Nanobody design against the DUF2470 domain-containing protein from Entotheonella

Target sequence: MTDNRFDPETERYMVDYMNQNHSASVYWYARTYGDLWDAENASMLSIDKEGMELNVEMPDGERQIRIVFDHVLEDDDDAQSTLIEMSMKAREIIMNRAEQRRQEAG

Starting nanobody sequence: QVQLVETGGGLVQAGGSLRLSCVASGGTLGIRIMGWFRQAPGKERDFVAGIRWFSGSTYYQDSVKGRFTISRDNAKNTVYLQMNSLKPEDTAVYYCKAERYTSGRPGDTEDVWGRGTLVTVSS

Modelled complex:
Amino acid sequence: MTDNRFDPETERYMVDYMNQNHSASVYWYARTYGDLWDAENASMLSIDKEGMELNVEMPDGERQIRIVFDHVLEDDDDAQSTLIEMSMKAREIIMNRAEQRRQEAG
Amino acid sequence: QVQLVETGGGLVQAGGSLRLSCVASGGTLGIRIMGWFRQAPGKERDFVAGIRWFSGSTYYQDSVKGRFTISRDNAKNTVYLQMNSLKPEDTAVYYCKAERYTSGRPGDTEDVWGRGTLVTVSS
């Protein structure tokens, strides 16, 4: 039976690091990959080798969502590189959407 | 374009303590490992201690285990080396090093080095 969890202390460290130092990225994940464009804030609750759980603050209350990775993470190096790539892609999605909405308004 | 600045070096008596600091600036999400190396005059640069940036796992050269502690402050993007029970053979220039991802792809990394801070342990 495959265990797709990180060691609990390692997981806690990863979650705390993302929330403390990269909260903007977590917010971007919720808006883009979570398709929650009116989200006001987000935080990471947990991470495993298949995905991550986010708490998302919406105008009408809090919502918990799961974002699934496009592969099963091999180790902490793969987790970090995957989150970096996801952050870069989310930023591009956000910027493209913002430009498209300006063109539609103008 | 991570940049590293070390501080905290100086002269200390044998048996004393020092804490080195290394402040990282730039794209710190991409740092894989940060650590400390040291180089005594006429010697090769040797590994001292390292910390995996994302997971927090730590590693030590055998000769410093139990005496040195590597840690970090995420809010300040700073890595510390607490050096206790210092010996004259710990005298060296201590360099901070960061290994960072260059393109977001696994396995594509580069090393970034600080300019070093001198530690002198007198007997």
């Amino acid at each position: 039976m495959t265990d797709n969890r990180f060691d609990p202390e390692t997981e806690r460290y990863m979650v705390d690091y993302m929330n403390q130092n990269h909260s903007a990225s977590v917010y971007w994940y919720a808006r883009t990959y979570g398709d929650l464009w009116d989200a006001e804030n987000a935080s990471m609750l947990s991470i495993d080798k298949e995905g991550m759980e986010l708490n998302v603050e919406m105008p009408d209350g809090e919502r918990q969502i799961r974002i699934v990775f496009d592969h099963v993470l091999e180790d902490d190096d793969d987790a970090q590189s995957t989150l970096i790539e996801m952050s870069m892609k989310a930023r591009e999605i956000i910027m493209n959407r913002a430009e498209q909405r300006r063109q539609e308004a103008g | 374009q991570v940049q590293l600045v070390e501080t905290g070096g100086g002269l200390v008596q044998a048996g004393g303590s020092l804490r080195l600091s290394c402040v990282a600036s730039g794209g710190t999400l991409g740092i894989r490992i940060m650590g400390w190396f040291r180089q005594a005059p006429g010697k090769e640069r040797d590994f001292v201690a390292g910390i995996r940036w994302f997971s927090g796992s730590t590693y030590y050269q055998d000769s410093v285990k139990g005496r040195f502690t590597i840690s970090r402050d995420n809010a300040k993007n700073t890595v510390y080396l607490q050096m206790n029970s210092l010996k004259p053979e710990d005298t060296a220039v201590y360099y901070c090093k960061a290994e960072r991802y260059t393109s977001g792809r696994p396995g594509d990394t580069e090393d970034v080095w600080g300019r070093g801070t001198l530690v002198t342990v007198s007997s």

All structures and binding effects were computed with a model rather than measured.

1. The S55H edit in the nanobody's CDR2 (numbered sequentially along the chain) weakened the modelled interaction. Serine had hydrogen-bonded to target D76 and rested against it, whereas the histidine mutant could not be placed reliably on the target. An imidazole ring may be too bulky here. The starting design remained the template.

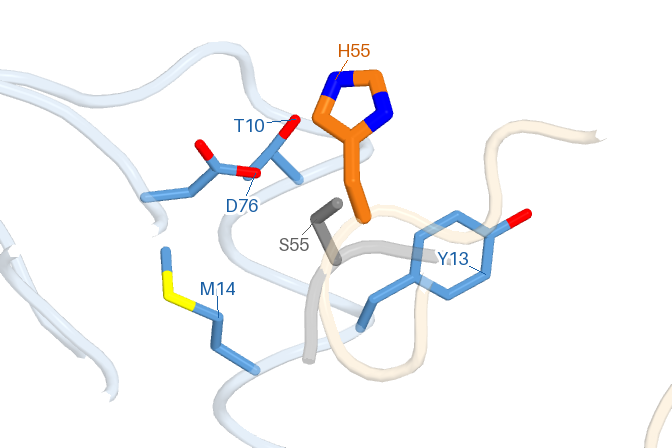
S55H with target T10, Y13, M14 and D76, showing the old side chain in gray, the new one in orange and target residues in blue. Only one of the repeated predictions is pictured each time, with dashes for its possible hydrogen bonds; the text counts only contacts that most of the models share.

2. With R32P in CDR1, predicted affinity was lower. Arginine had lain against target D77 and formed a salt bridge with it. The mutant gave no dependable binding geometry, but proline cannot supply that charge pair and may also have distorted the loop.

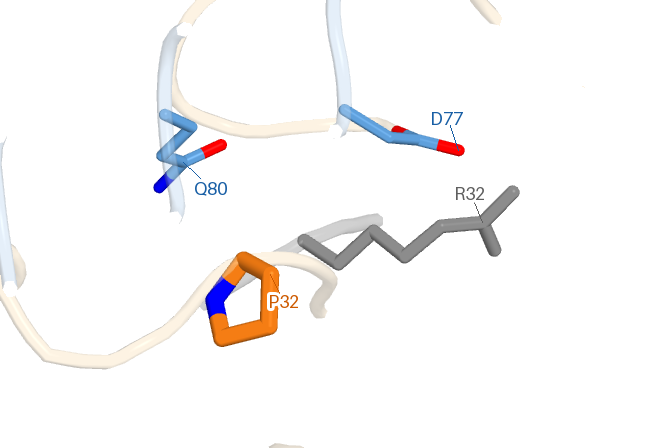
R32P with target D77 and Q80.

3. P106L in CDR3 left the modelled interaction essentially unchanged and was not kept. Proline had sat against target S81, which leucine only grazed, suggesting that this contact contributed little.

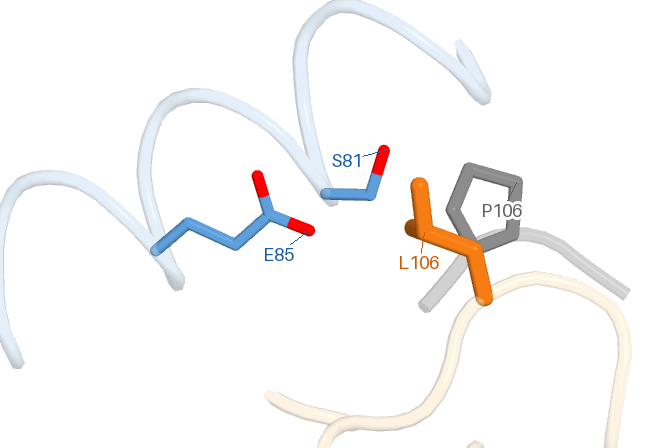
P106L with target S81 and E85.

4. W53F in CDR2 improved the modelled interface greatly, and this mutant became the template. Tryptophan had both packed against target Y17 and hydrogen-bonded to it, while phenylalanine kept only the packing. Binder L29 also lost its contact with target H22 and its backbone hydrogen bond to target Q80, and binder R72 lost a hydrogen bond to target Y13. These losses do not explain the gain, though the smaller ring may simply fit better.

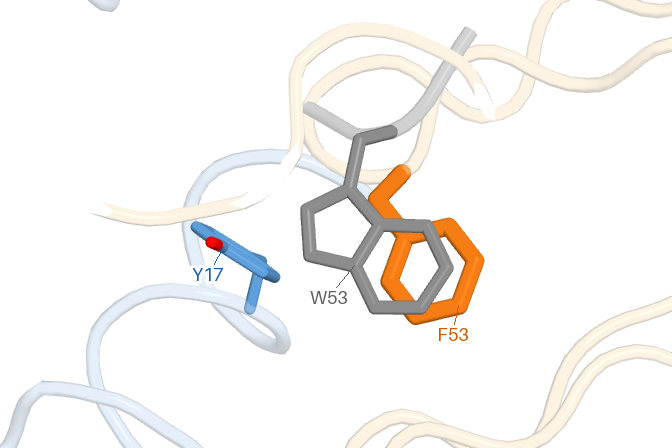
W53F with target Y17.

5. L29I+I31K+S55T+S57I, spanning CDR1 and CDR2, was far inferior by the score. In the template, L29 lay on the hydrophobic target residues I84 and M88, and the backbone of I31 hydrogen-bonded to target Q80. Binder S55 bonded to target D76, which S57 only brushed. No trustworthy complex emerged, and the loss cannot be assigned to any one edit.

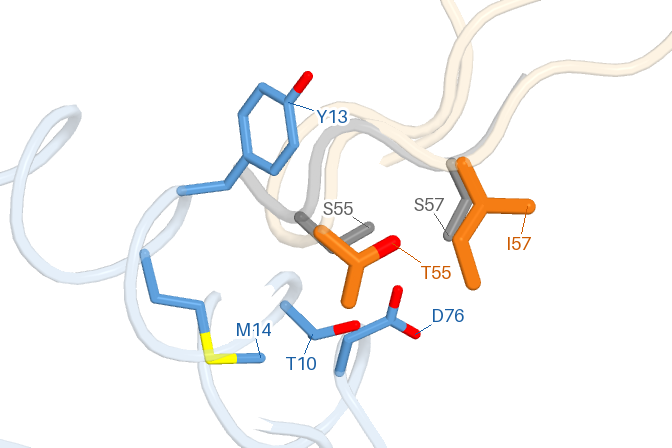
S55T+S57I laid onto the earlier design's pose, with target T10, Y13, M14 and D76.

6. Y101I in CDR3 made the modelled interaction much weaker. Tyrosine had hydrogen-bonded to target Q80 and leaned on both Q80 and I84. Isoleucine retained target I84 but met S81 in place of Q80, and a new contact between binder R72 and target Y17 did not compensate. Losing hold of Q80 is a plausible cause.

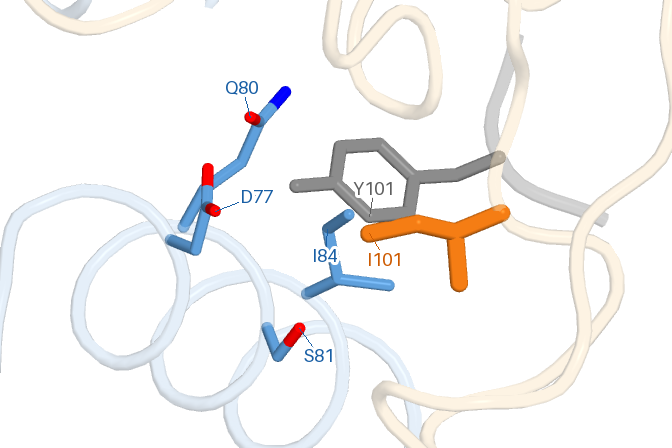
Y101I with target D77, Q80, S81 and I84.

7. Y101Q, at the same position, was predicted to destabilize the complex severely. Glutamine hydrogen-bonded to the side chain and backbone of target S81 and touched I84, but it too let go of Q80. Elsewhere, binder L29, R32 and R72 gained contacts with target S87, Q80 and Y17, respectively, while binder S55 lost its hydrogen bond to target D76. The new interactions were apparently a poor exchange for the old, and the template kept its tyrosine.

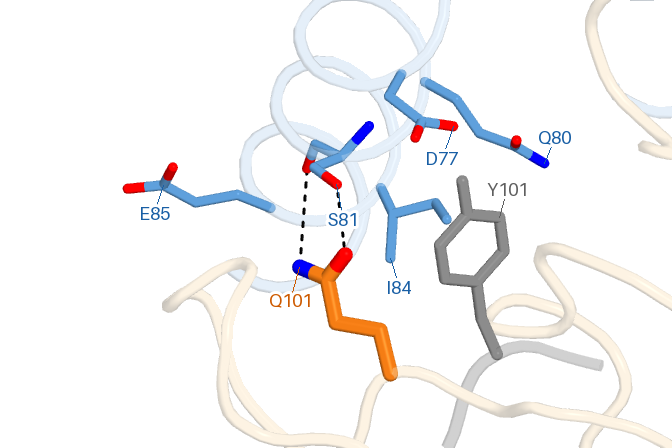
Y101Q with target D77, Q80, S81, I84 and E85.

8. For T28I+R52K+S55A+Y101I, spread over all three CDRs, predicted affinity was higher, and all four edits entered the template. Binder K52 formed salt bridges with both target D76 and D77, where the template's arginine had reached only D77. A55 gave up serine's hydrogen bond but stayed against target D76, suggesting that small size matters more here than a hydroxyl. T28 had skimmed target H22, and I28 found no consistent partner. Binder R72 gained a hydrogen bond to target Y13 and contact with Y17. This time I101 lay against target Q80 as well as I84, which may explain why an edit so costly alone was tolerated in combination. No single edit can be credited with the gain.

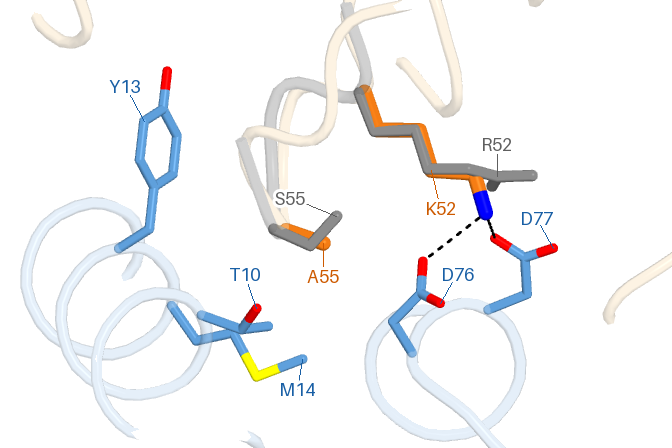
S55A+R52K with target T10, Y13, M14, D76 and D77.

9. Under K52R+F53L+F54V+G56L, all in CDR2, the modelled interface deteriorated sharply. Binder F54 had nestled among target M14, Y17, M18, A79, Q80 and L83, with F53 on target Y17, K52 at the two aspartates and G56 just reaching target Y13. The mutant's placement was uncertain. Valine probably cannot fill the largely hydrophobic site of F54, although the other edits may share the blame.

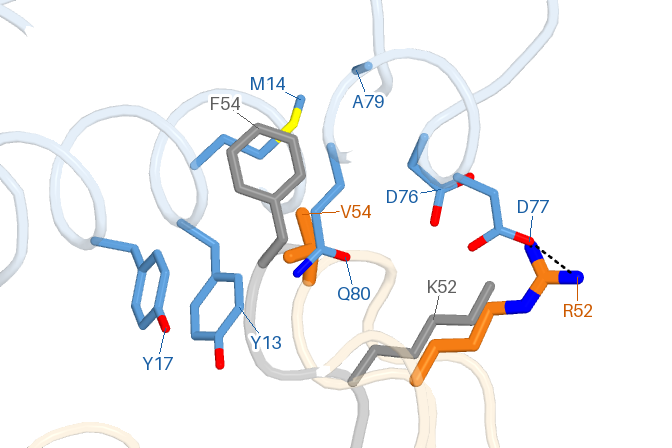
F54V+K52R with target Y13, M14, Y17, D76, D77, A79 and Q80.

10. I31F+K52N+G56L+I101L gave much lower predicted affinity, and the model settled on no clear binding mode. Neutral asparagine cannot reproduce the salt bridges from K52 to target D76 and D77, and leucine adds bulk where G56 had approached target Y13. The other edits altered I31, whose backbone bonded to target Q80, and I101, which met target Q80 and I84. Their separate effects are unknown.

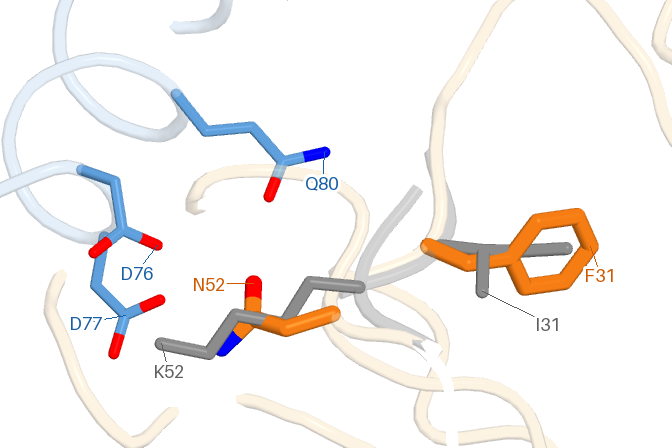
K52N+I31F laid onto the earlier design's pose, with target D76, D77 and Q80.

11. P106S in CDR3 was predicted to stabilize the complex and was carried forward. Proline had touched target S81, while serine made no lasting contact with the target. However, binder R32 gained a hydrogen bond to target Q80 and the backbone of binder R105 gained one to target E85, although binder R72 stopped packing against target Y13. The benefit therefore looks indirect. Since leucine had made no difference in an earlier template, a small polar residue may help the loop settle in a way that merely removing proline does not.

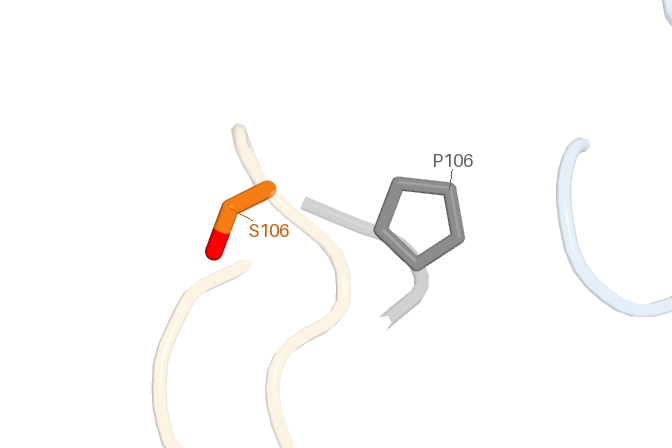
P106S with the old binder laid onto the new pose and no target residue near enough to be drawn.

12. After K52P in CDR2, the modelled interaction became far weaker, and no reliable arrangement of the two proteins was found. Proline removes the positive charge that had paired with target D76 and D77, and it also restricts the backbone. This single edit points to the importance of position 52, without separating charge from loop shape.

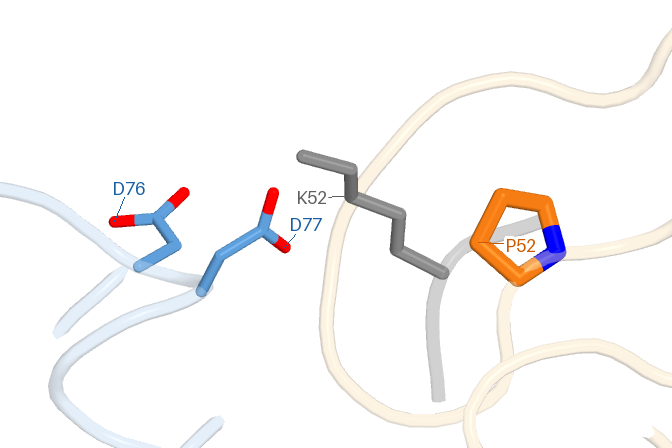
K52P with target D76 and D77.

13. R32L+K52E+F54P+A55E, in CDR1 and CDR2, proved greatly inferior to the template by the score. It removed the two basic side chains at target D77 and the ring seated among target M14, Y17, M18 and L83. It also put glutamates at two positions that had contacted target D76. Charge repulsion and lost hydrophobic packing are both likely, but there was no credible complex in which to check either.

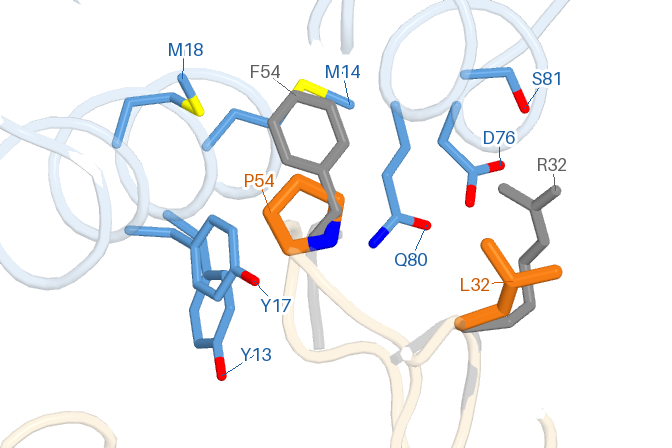
F54P+R32L laid onto the earlier design's pose, with target Y13, M14, Y17, M18, D76, Q80 and S81.

14. R32K in CDR1 lowered predicted affinity. Arginine had rested on target D77 and hydrogen-bonded to its backbone, as well as to target Q80 and S81. Lysine stayed against D77 and formed a salt bridge with it, but made none of those hydrogen bonds. Positive charge alone thus seems insufficient, probably because the broad guanidinium group can reach several acceptors that a single amine cannot span.

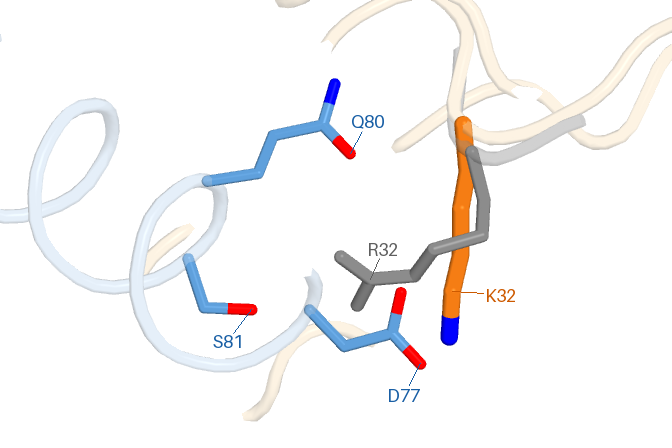
R32K with target D77, Q80 and S81.

15. F53W, which restored the starting residue in CDR2, caused the modelled interface to deteriorate. Either ring lay against target Y17, but with tryptophan, binder R72 shifted its packing from target Y17 to Y13 and binder L29 lost target M88. The larger ring may nudge the surrounding interface out of position. Phenylalanine, now preferred in two backgrounds, stayed in the template.

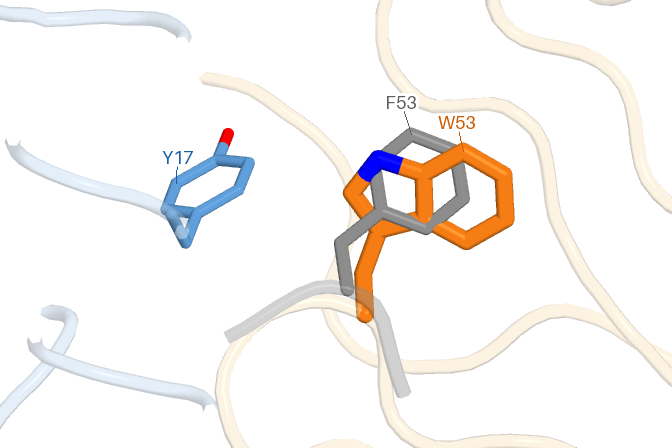
F53W with target Y17.

16. K52R+F53Y+F54P+G104R, in CDR2 and CDR3, was predicted to destabilize the complex heavily, and the mutant could not be positioned with confidence. The edits changed the lysine at target D76 and D77, added a hydroxyl to the ring on target Y17 and removed the F54 ring. They also put a long, charged side chain where G104 had lightly touched target S81, I84, E85 and M88. Loss of F54 is a reasonable suspect, but it was never tested alone.

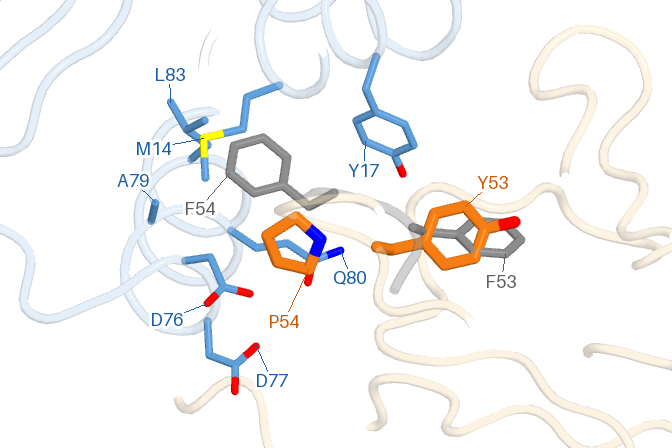
F54P+F53Y laid onto the earlier design's pose, with target M14, Y17, D76, D77, A79, Q80 and L83.

The best design overall was mutant 11, which carried T28I+R52K+W53F+S55A+Y101I+P106S. Its predicted affinity was far higher than that of the starting nanobody, and its interface was modelled with confidence.

Final nanobody sequence: QVQLVETGGGLVQAGGSLRLSCVASGGILGIRIMGWFRQAPGKERDFVAGIKFFAGSTYYQDSVKGRFTISRDNAKNTVYLQMNSLKPEDTAVYYCKAERITSGRSGDTEDVWGRGTLVTVSS

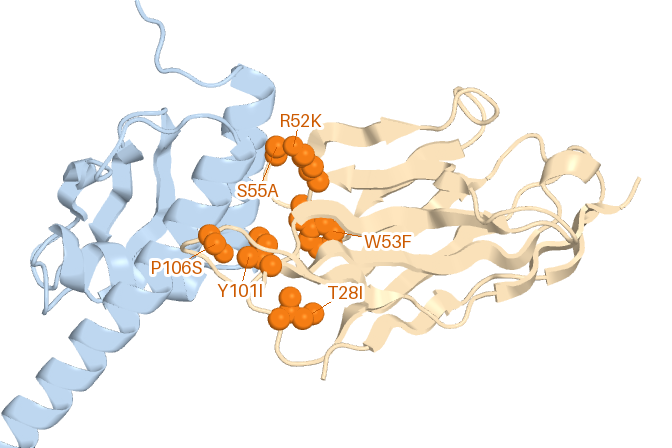
The whole final complex, with the target in pale blue, the binder in pale orange and side chains that differ from the start as orange spheres.

Against this target, the predictions favor an aromatic CDR2 core flanked by basic residues. Binder F54 occupies the mostly hydrophobic site formed by target M14, Y17, M18, A79, Q80 and L83, and at binder position 53 phenylalanine suits target Y17 better than tryptophan. The acidic target pair D76 and D77 is best met by a positive side chain at position 52, lysine in the best design, with a small one such as alanine or serine at 55. Position 32 favors arginine, apparently for its hydrogen bonds to target D77, Q80 and S81.

Around that core, the favored designs keep position 101 against target Q80 and I84, using tyrosine or, with accompanying edits, isoleucine. Binder L29 provides a hydrophobic partner for target I84 and M88, and the I31 backbone bonds to target Q80. Serine is preferred at binder position 106, next to R105, which pairs with target E85. Framework residues R72 and N74 also reach target Y13, Y17, Q20 and N21, though neither they nor R105 were varied.

The predictions argue against proline at binder positions 32 or 52, histidine at 55, and edits at 101 that abandon target Q80. Replacing F54 with a smaller residue, enlarging G56 and placing acidic residues opposite the target's aspartates also look unfavorable, although that evidence comes only from combined edits.